Scientist: An arginine sits on a helix of our target, a DUF2624 family protein from Erysipelotrichales, facing a nanobody. Both chains are numbered sequentially, without antibody numbering.

Target: MNIENELIIYSLKGGCYMTNWQIVNHRLQNLSLHNLKEICYAHNISMEERDLELILQIIKNNPYSIVNEEYTPILFIEISNVTNKATCDKFKPIIEKEYLIH

Starting nanobody: QVQLVESGGGLVQPGGSLRLSCAASGFISYFDVLGWFRQDPGKEREFVAALFWSDDIAAYADSVKGRFTISRDNAKNTLYLQMNNPKPEDTAVYYCARMRFRDLGNPNSPDIYWGQGTQVTVSS

Predicted structure:
Amino acid sequence: MNIENELIIYSLKGGCYMTNWQIVNHRLQNLSLHNLKEICYAHNISMEERDLELILQIIKNNPYSIVNEEYTPILFIEISNVTNKATCDKFKPIIEKEYLIH
Amino acid sequence: QVQLVESGGGLVQPGGSLRLSCAASGFISYFDVLGWFRQDPGKEREFVAALFWSDDIAAYADSVKGRFTISRDNAKNTLYLQMNNPKPEDTAVYYCARMRFRDLGNPNSPDIYWGQGTQVTVSS
């Protein structure tokens, strides 16, 4: 099944059509700090709340980078800049295991 | 790892109803999509319905729209498929699946976690 066919079905249930990136961005913008903490806990990753707040803001401000794997290095540079390299490295497995960007 | 156990299959008459359950063990992420696929012997699995764990938005195959309803119970970590007004062509083995949004169009993805399946037979 093509993902575009799933969008048509999904949009009819929601009352309007949404593209694949609109669905991904909708889910990203509704992601909460609580959700992110639960994900970190499930992966045995300890993150400071302030760092998660900064990371969450970066994710929400960069929806185009989230949907395009070729821009993932830019996302990690931004995370490193507002936190640090060690924090970014701790967070990378979350993105990979949860397919957060894809 | 997540394990999925389906139940509730069986024999149903056309125009009746049946509810399938899928009990999930382990962590179900905000980004997960849980759903139902079905398969006739010798054929590929076909999409039936999916539920986005983030916000309970649902998607349905055209063949089941208006008849089937997907839902969940967070307290029991369980996905449901309510099958109303089933037709003989709905006869199949129904599989619960845990996947990501990108996997919805690709039932051959190695990242999909499958249950063992439950048989639904709609008498003619």
């Amino acid at each position: 099944m093509n993902i575009e066919n799933e969008l048509i079905i999904y949009s009819l249930k929601g009352g309007c059509y949404m593209t694949n990136w609109q669905i991904v961005n909708h889910r990203l913008q509704n992601l909460s700090l609580h959700n992110l903490k639960e994900i970190c806990y499930a992966h045995n990753i300890s993150m400071e709340e302030r760092d998660l707040e900064l990371i969450l803001q970066i994710i929400k401000n960069n929806p185009y980078s989230i949907v395009n794997e070729e821009y993932t290095p830019i996302l990690f540079i931004e995370i490193s800049n507002v936190t640090n390299k060690a924090t970014c490295d701790k967070f990378k497995p979350i993105i990979e295991k949860e397919y957060l960007i894809h | 790892q997540v394990q999925l156990v389906e139940s509730g299959g069986g024999l149903v008459q056309p125009g009746g109803s049946l509810r399938l359950s899928c009990a999930a063990s382990g962590f179900i992420s905000y980004f997960d999509v849980l759903g139902w696929f079905r398969q006739d012997p010798g054929k590929e699995r076909e999409f039936v319905a999916a539920l986005f764990w983030s916000d309970d938005i649902a998607a349905y195959a055209d063949s089941v729209k208006g008849r089937f309803t997907i839902s969940r119970d967070n307290a029991k970590n369980t996905l449901y498929l309510q099958m109303n007004n089933p037709k003989p062509e709905d006869t199949a083995v129904y599989y619960c699946a845990r996947m990501r949004f990108r996997d919805l169009g690709n039932p051959n993805s190695p990242d999909i976690y499958w249950g063992q399946g439950t048989q639904v037979t709609v008498s003619s």

What happens when the nanobody's Tyr30, in CDR1, is edited from tyrosine to phenylalanine?

Colleague: That is expected to hurt badly. Every structure and outcome here is inferred from computer modelling, not measured. Tyr30 lies against that arginine, Arg27, and the target's Leu31 and Asn35, and hydrogen bonds to the backbone of Arg27, Asn30 and Leu31. With phenylalanine, no reliable complex emerges, so the hydroxyl may matter in this starting design.

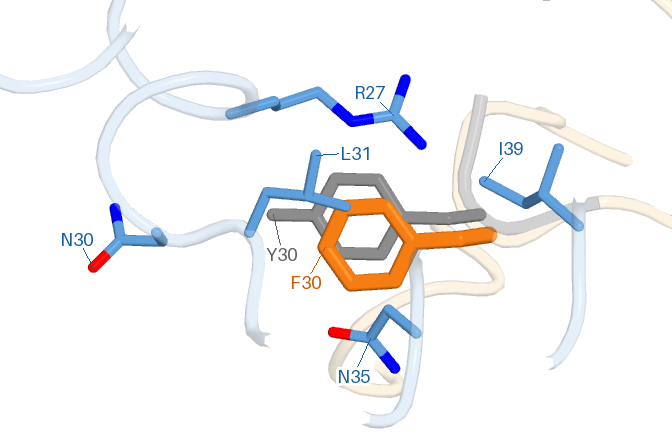
Tyrosine 30 to phenylalanine near the target's Arg27, Asn30 and Leu31, with the old side chain gray, the new one orange and target residues blue. The close-ups each come from a single predicted structure, whose polar contacts are dashed; only those that persist from model to model count as bonds in the text.

Scientist: What about isoleucine 57 to arginine in CDR2, with phenylalanine 101 to leucine in CDR3?

Colleague: Little change is expected, so the start remains the incumbent, our best so far. Arg57 trades a faint touch on the target's His26 for a salt bridge with Glu4. Phe101 rests against the target's Asn20, Ile23 and Val24, while leucine only grazes the last two. The binder moves and its Asp55 loses a hydrogen bond to His26, so gains and losses may cancel.

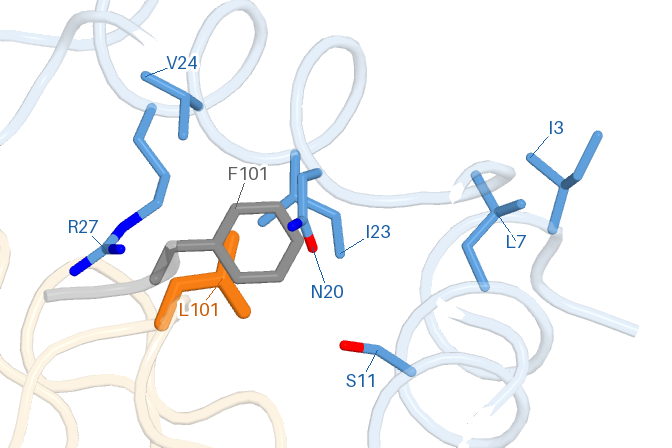
Phenylalanine 101 to leucine near the target's Asn20, Ile23 and Val24.

Scientist: And tyrosine 30 to arginine with phenylalanine 31 to tyrosine, both in CDR1?

Colleague: The pair is expected to hurt. The binder docks differently, with Arg30 reaching the target's Glu98 and His43. Phe31 sits among the target's Leu28, Leu31, Ile39 and Leu100, but Tyr31 lies by Lys97, Glu98 and His102. The new polar contacts apparently don't replace that hydrophobic seat.

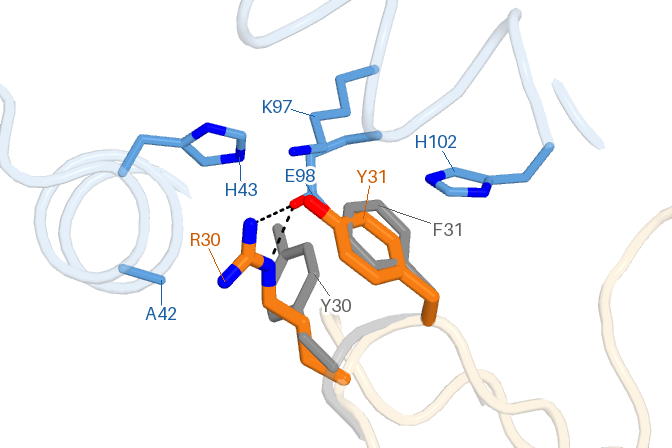
Tyrosine 30 to arginine and phenylalanine 31 to tyrosine near the target's His43 and Glu98, with the old binder laid onto the new pose.

Scientist: Suppose the only edit is phenylalanine 31 to leucine.

Colleague: It is expected to hurt severely, leaving no trustworthy docking. Leucine is hydrophobic too, but may be too small to fill the ring's place among the target's leucines and Ile39.

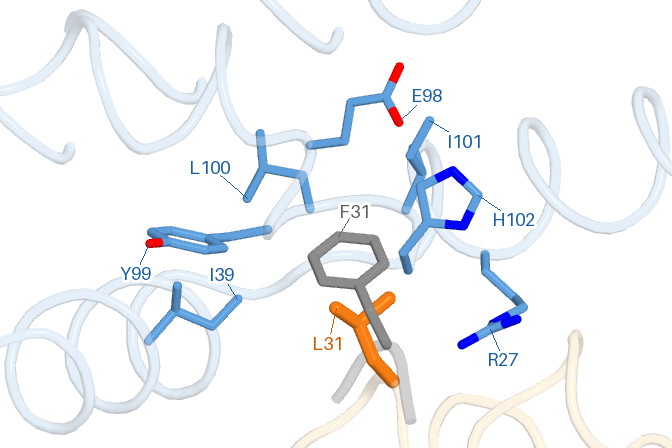
Phenylalanine 31 to leucine near the target's Arg27, Ile39 and Leu100.

Scientist: How does methionine 99 to leucine, in CDR3, fare?

Colleague: It should make little difference. The binder shifts, but neither side chain keeps in contact with the target.

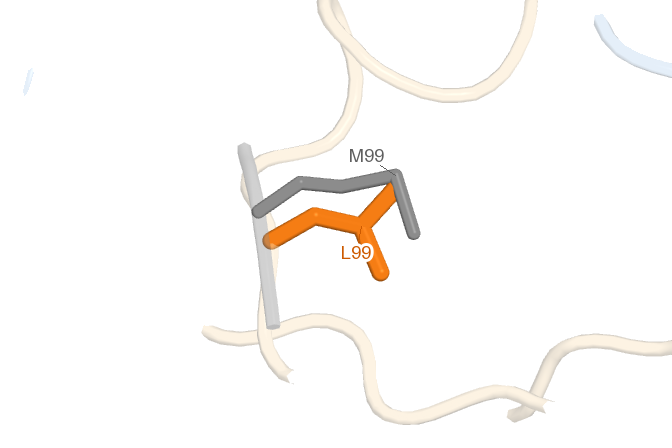
Methionine 99 to leucine, with no target residue close enough to draw.

Scientist: Further along CDR3, leucine 104 to phenylalanine?

Colleague: This variant is expected neither to help nor to hurt. Leucine has no lasting partner here, while the ring reaches the target's Tyr10 in an adjusted pose. An added contact need not bring a gain.

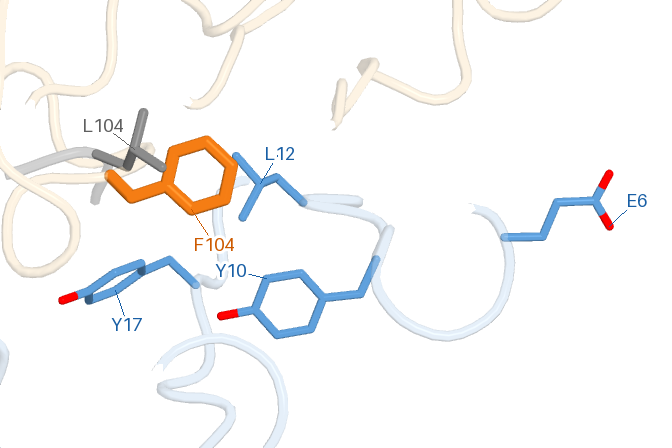
Leucine 104 to phenylalanine near the target's Tyr10 and Leu12.

Scientist: What does tyrosine 30 to arginine do alone?

Colleague: It is expected to hurt greatly, and no convincing complex forms. A flexible, positive side chain probably suits the spot beside the target's positive Arg27 less well than a flat ring.

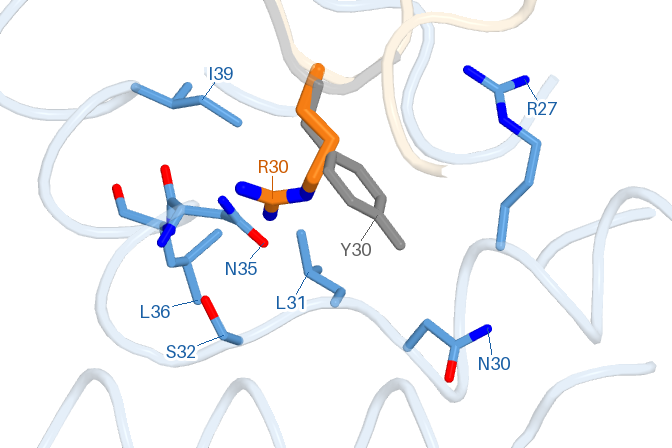
Tyrosine 30 to arginine near the target's Arg27, Leu31 and Asn35, with the variant laid onto the earlier design's pose.

Scientist: And phenylalanine 27 to leucine, in CDR1?

Colleague: Expect that to hurt a great deal. The binder's Phe27 covers the target's Glu38, Ile39 and Ala42, and with leucine the placement becomes uncertain. That helical surface may need a broader side chain.

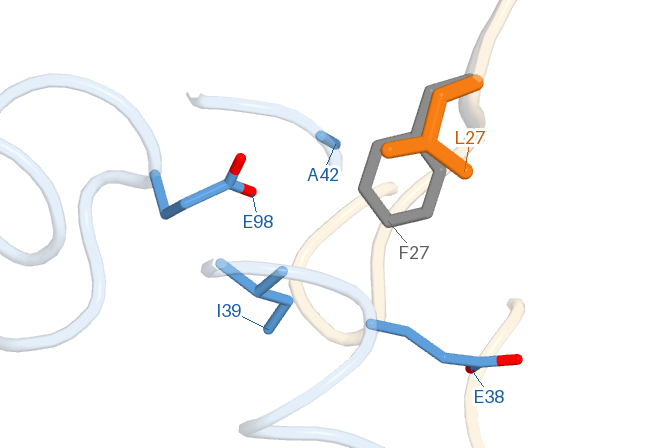
Phenylalanine 27 to leucine near the target's Glu38, Ile39 and Ala42, with the variant laid onto the earlier design's pose.

Scientist: In the same loop, serine 29 to lysine with tyrosine 30 to leucine?

Colleague: Together they are expected to hurt sharply, with no dependable pose. Ser29's hydrogen bond to the target's Glu98 and Tyr30's ring are both at stake, so neither edit can be singled out.

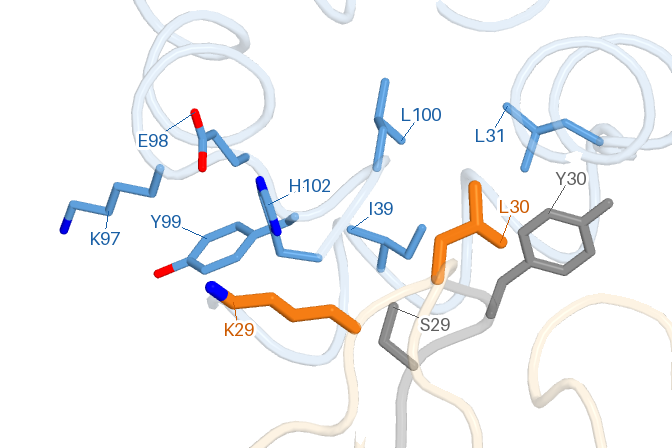
Serine 29 to lysine and tyrosine 30 to leucine near the target's Leu31, Ile39 and Glu98.

Scientist: What if phenylalanine 27 to leucine comes with arginine 102 to glutamine in CDR3?

Colleague: That is expected to hurt badly, and the docking is unresolved. Arg102 leans on the target's Tyr99 and His102, but Leu27 is so damaging alone that we learn little about glutamine.

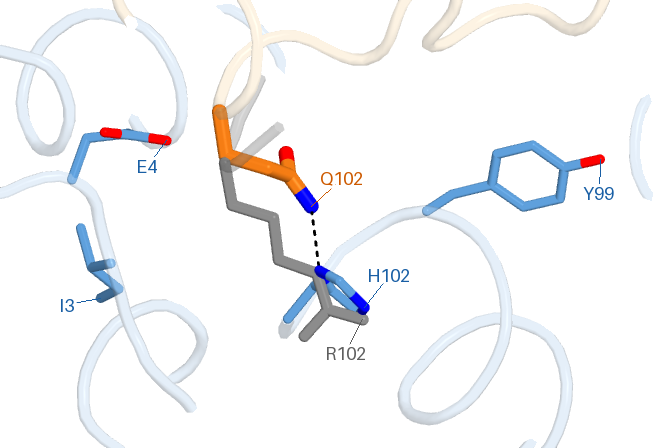
Arginine 102 to glutamine near the target's Tyr99 and His102.

Scientist: How about phenylalanine 27 to tyrosine?

Colleague: It is expected to hurt, though less than leucine. The binder shifts, and the ring keeps the target's Ala42 but leaves Glu38 and Ile39. The polar hydroxyl may be awkward to accommodate there.

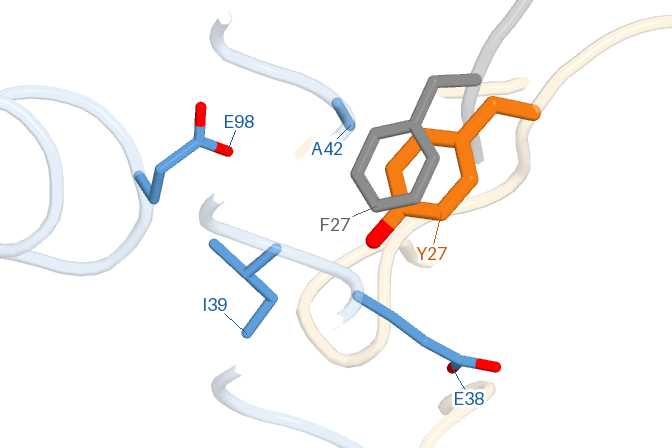
Phenylalanine 27 to tyrosine near the target's Glu38, Ile39 and Ala42.

Scientist: Take serine 54 to aspartate in CDR2, with phenylalanine 101 to valine.

Colleague: This pair is expected to help, and the variant becomes the incumbent. Position 54 gives up its hydrogen bond to the target's Arg27 without finding a steady partner, while Val101 still meets Asn20 and Val24. As the binder resettles, its Trp53 reaches Ile23 and Arg27 and its Tyr30 reaches Ile39, though Phe27 slips off Glu38 and Ile39. The benefit may lie in this reseating, but neither edit can claim it alone.

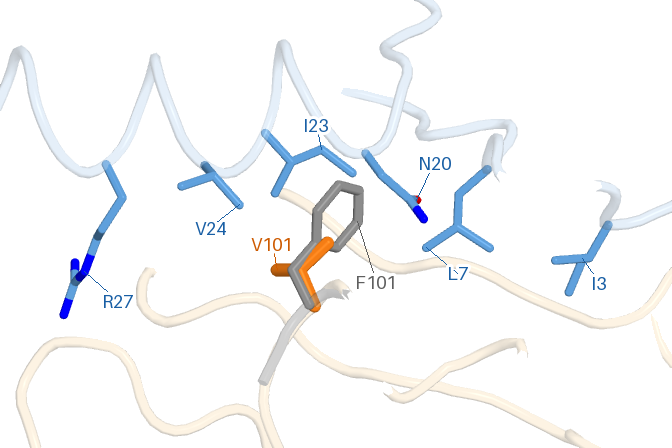
Phenylalanine 101 to valine near the target's Asn20, Ile23 and Val24.

Scientist: On that incumbent, valine 33 to isoleucine in CDR1?

Colleague: The edit is expected to help, and it joins the other two in a new incumbent. Neither side chain holds a target contact, so the effect looks indirect, perhaps through packing that positions the loop. Phe27 regains the target's Glu38 and Ile39, and Phe31 gains Leu31. In exchange, Tyr30 loses Ile39 and its hydrogen bond to Leu31, and Trp53 leaves Ile23.

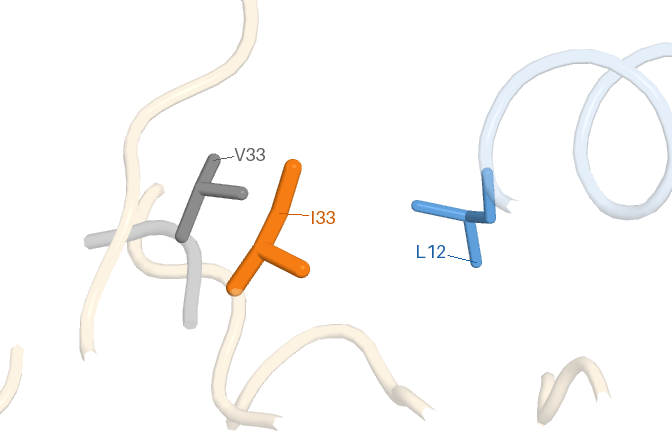
Valine 33 to isoleucine near the target's Leu12.

Scientist: And alanine 58 to threonine, in CDR2?

Colleague: No real change is expected, so the incumbent stands. Alanine makes no steady contact, and threonine merely brushes the target's Ile9.

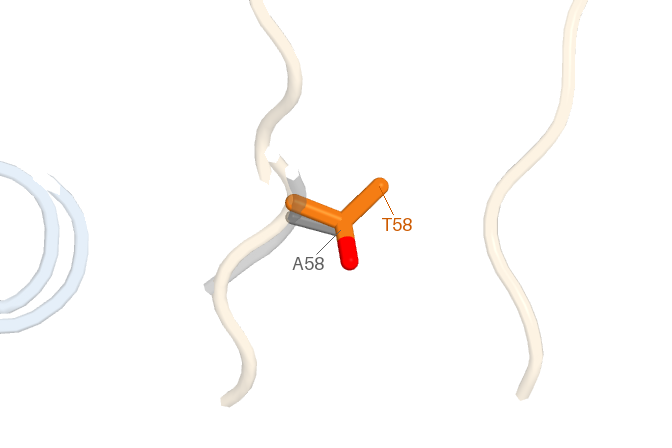
Alanine 58 to threonine, with no target residue close enough to draw.

Scientist: What about phenylalanine 27 to tryptophan with tyrosine 30 to phenylalanine?

Colleague: They should leave things about level, and aren't kept. Trp27 still covers the target's Ile39 and Ala42, trading Glu38 for Glu98. Phe30 loses the hydrogen bonds to the target's backbone, but keeps its own backbone bond to Arg27 and its place against Leu31 and Asn35. So the hydroxyl is dispensable here, unlike at the start. Either Trp27 or the carried edits might compensate.

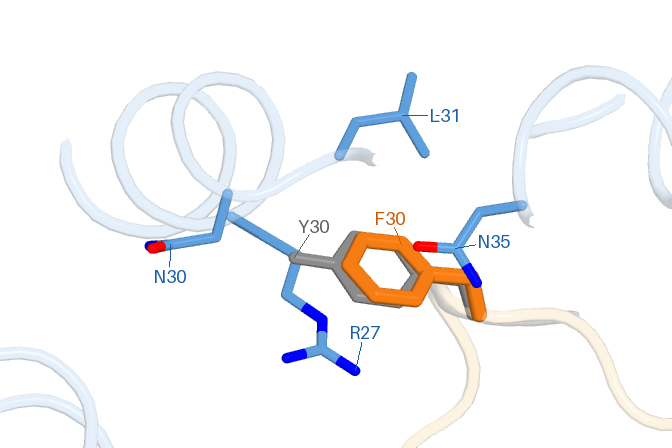
Tyrosine 30 to phenylalanine near the target's Arg27, Asn30, Leu31 and Asn35.

Scientist: And aspartate 54 to serine with valine 101 to phenylalanine?

Colleague: That reversal is expected to hurt, so the incumbent stays. Asp54 now hydrogen bonds to the target's Asn35, despite the like charge of Glu38 nearby, whereas serine returns to Arg27. Phe101 exchanges Asn20 for Arg27, and the binder's Ile57 loses the target's Asn5, although Tyr30 recovers its bond to Leu31. The aspartate and valine pair thus seems useful with Ile33 present too.

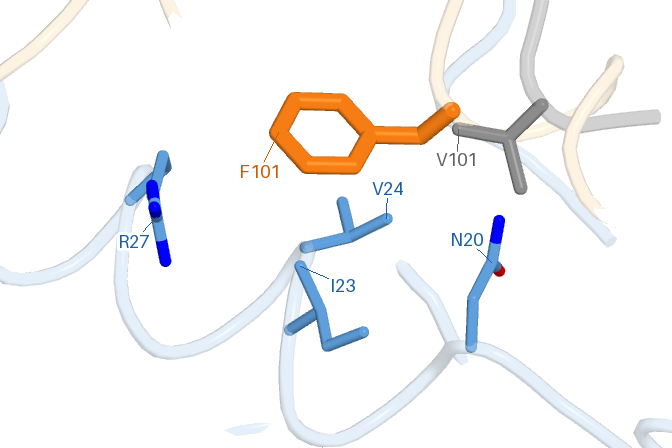
Valine 101 to phenylalanine near the target's Asn20, Ile23, Val24 and Arg27.

Scientist: How does alanine 58 to threonine fare with methionine 99 to alanine?

Colleague: The expected effect is negligible, and neither is kept. Thr58 again skims the target's Ile9, while position 99 has no regular target contact with either side chain.

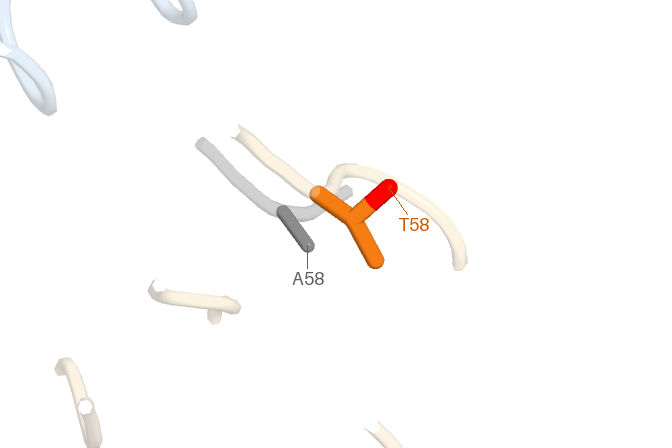
Alanine 58 to threonine, with no target residue near enough to show.

Scientist: Which design comes out best?

Colleague: The one carrying valine 33 to isoleucine, serine 54 to aspartate and phenylalanine 101 to valine. It is predicted to be far better than the start, with a confidently modelled interface.

Final nanobody: QVQLVESGGGLVQPGGSLRLSCAASGFISYFDILGWFRQDPGKEREFVAALFWDDDIAAYADSVKGRFTISRDNAKNTLYLQMNNPKPEDTAVYYCARMRVRDLGNPNSPDIYWGQGTQVTVSS

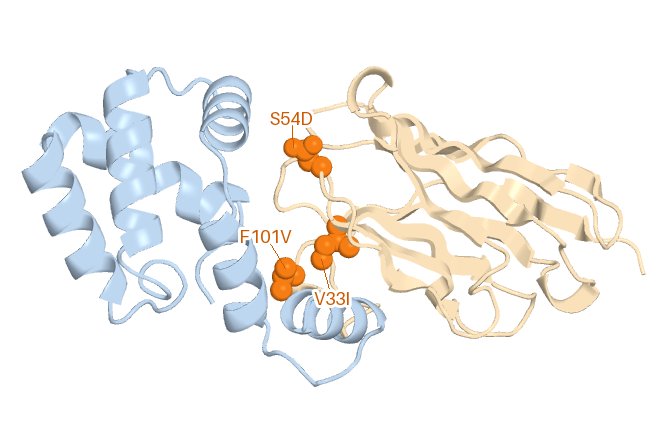
The final complex, with the target pale blue, the binder pale orange and side chains that differ from the start as orange spheres.

Scientist: So what does this target want from a binder?

Colleague: The predictions favor aromatic rings in CDR1: Phe27 over the target's Ile39 and Ala42, Tyr30 against Arg27 and Asn35, and Phe31 in the hydrophobic patch of Leu28, Leu31, Ile39 and Leu100. Trp27 with Phe30 is tolerated in the improved design.

Around that core, the binder's Phe52 and Asp55 meet Arg27, and Ser29 and Arg100 bond to Glu98, though no edit isolates their worth. The predictions also favor Asp54 paired with the compact Val101, and Ile33 as indirect support, while positions 58, 99 and 104 seem indifferent to the edits tried. They argue against leucine at 27 or 31, tyrosine at 27 and arginine at 30.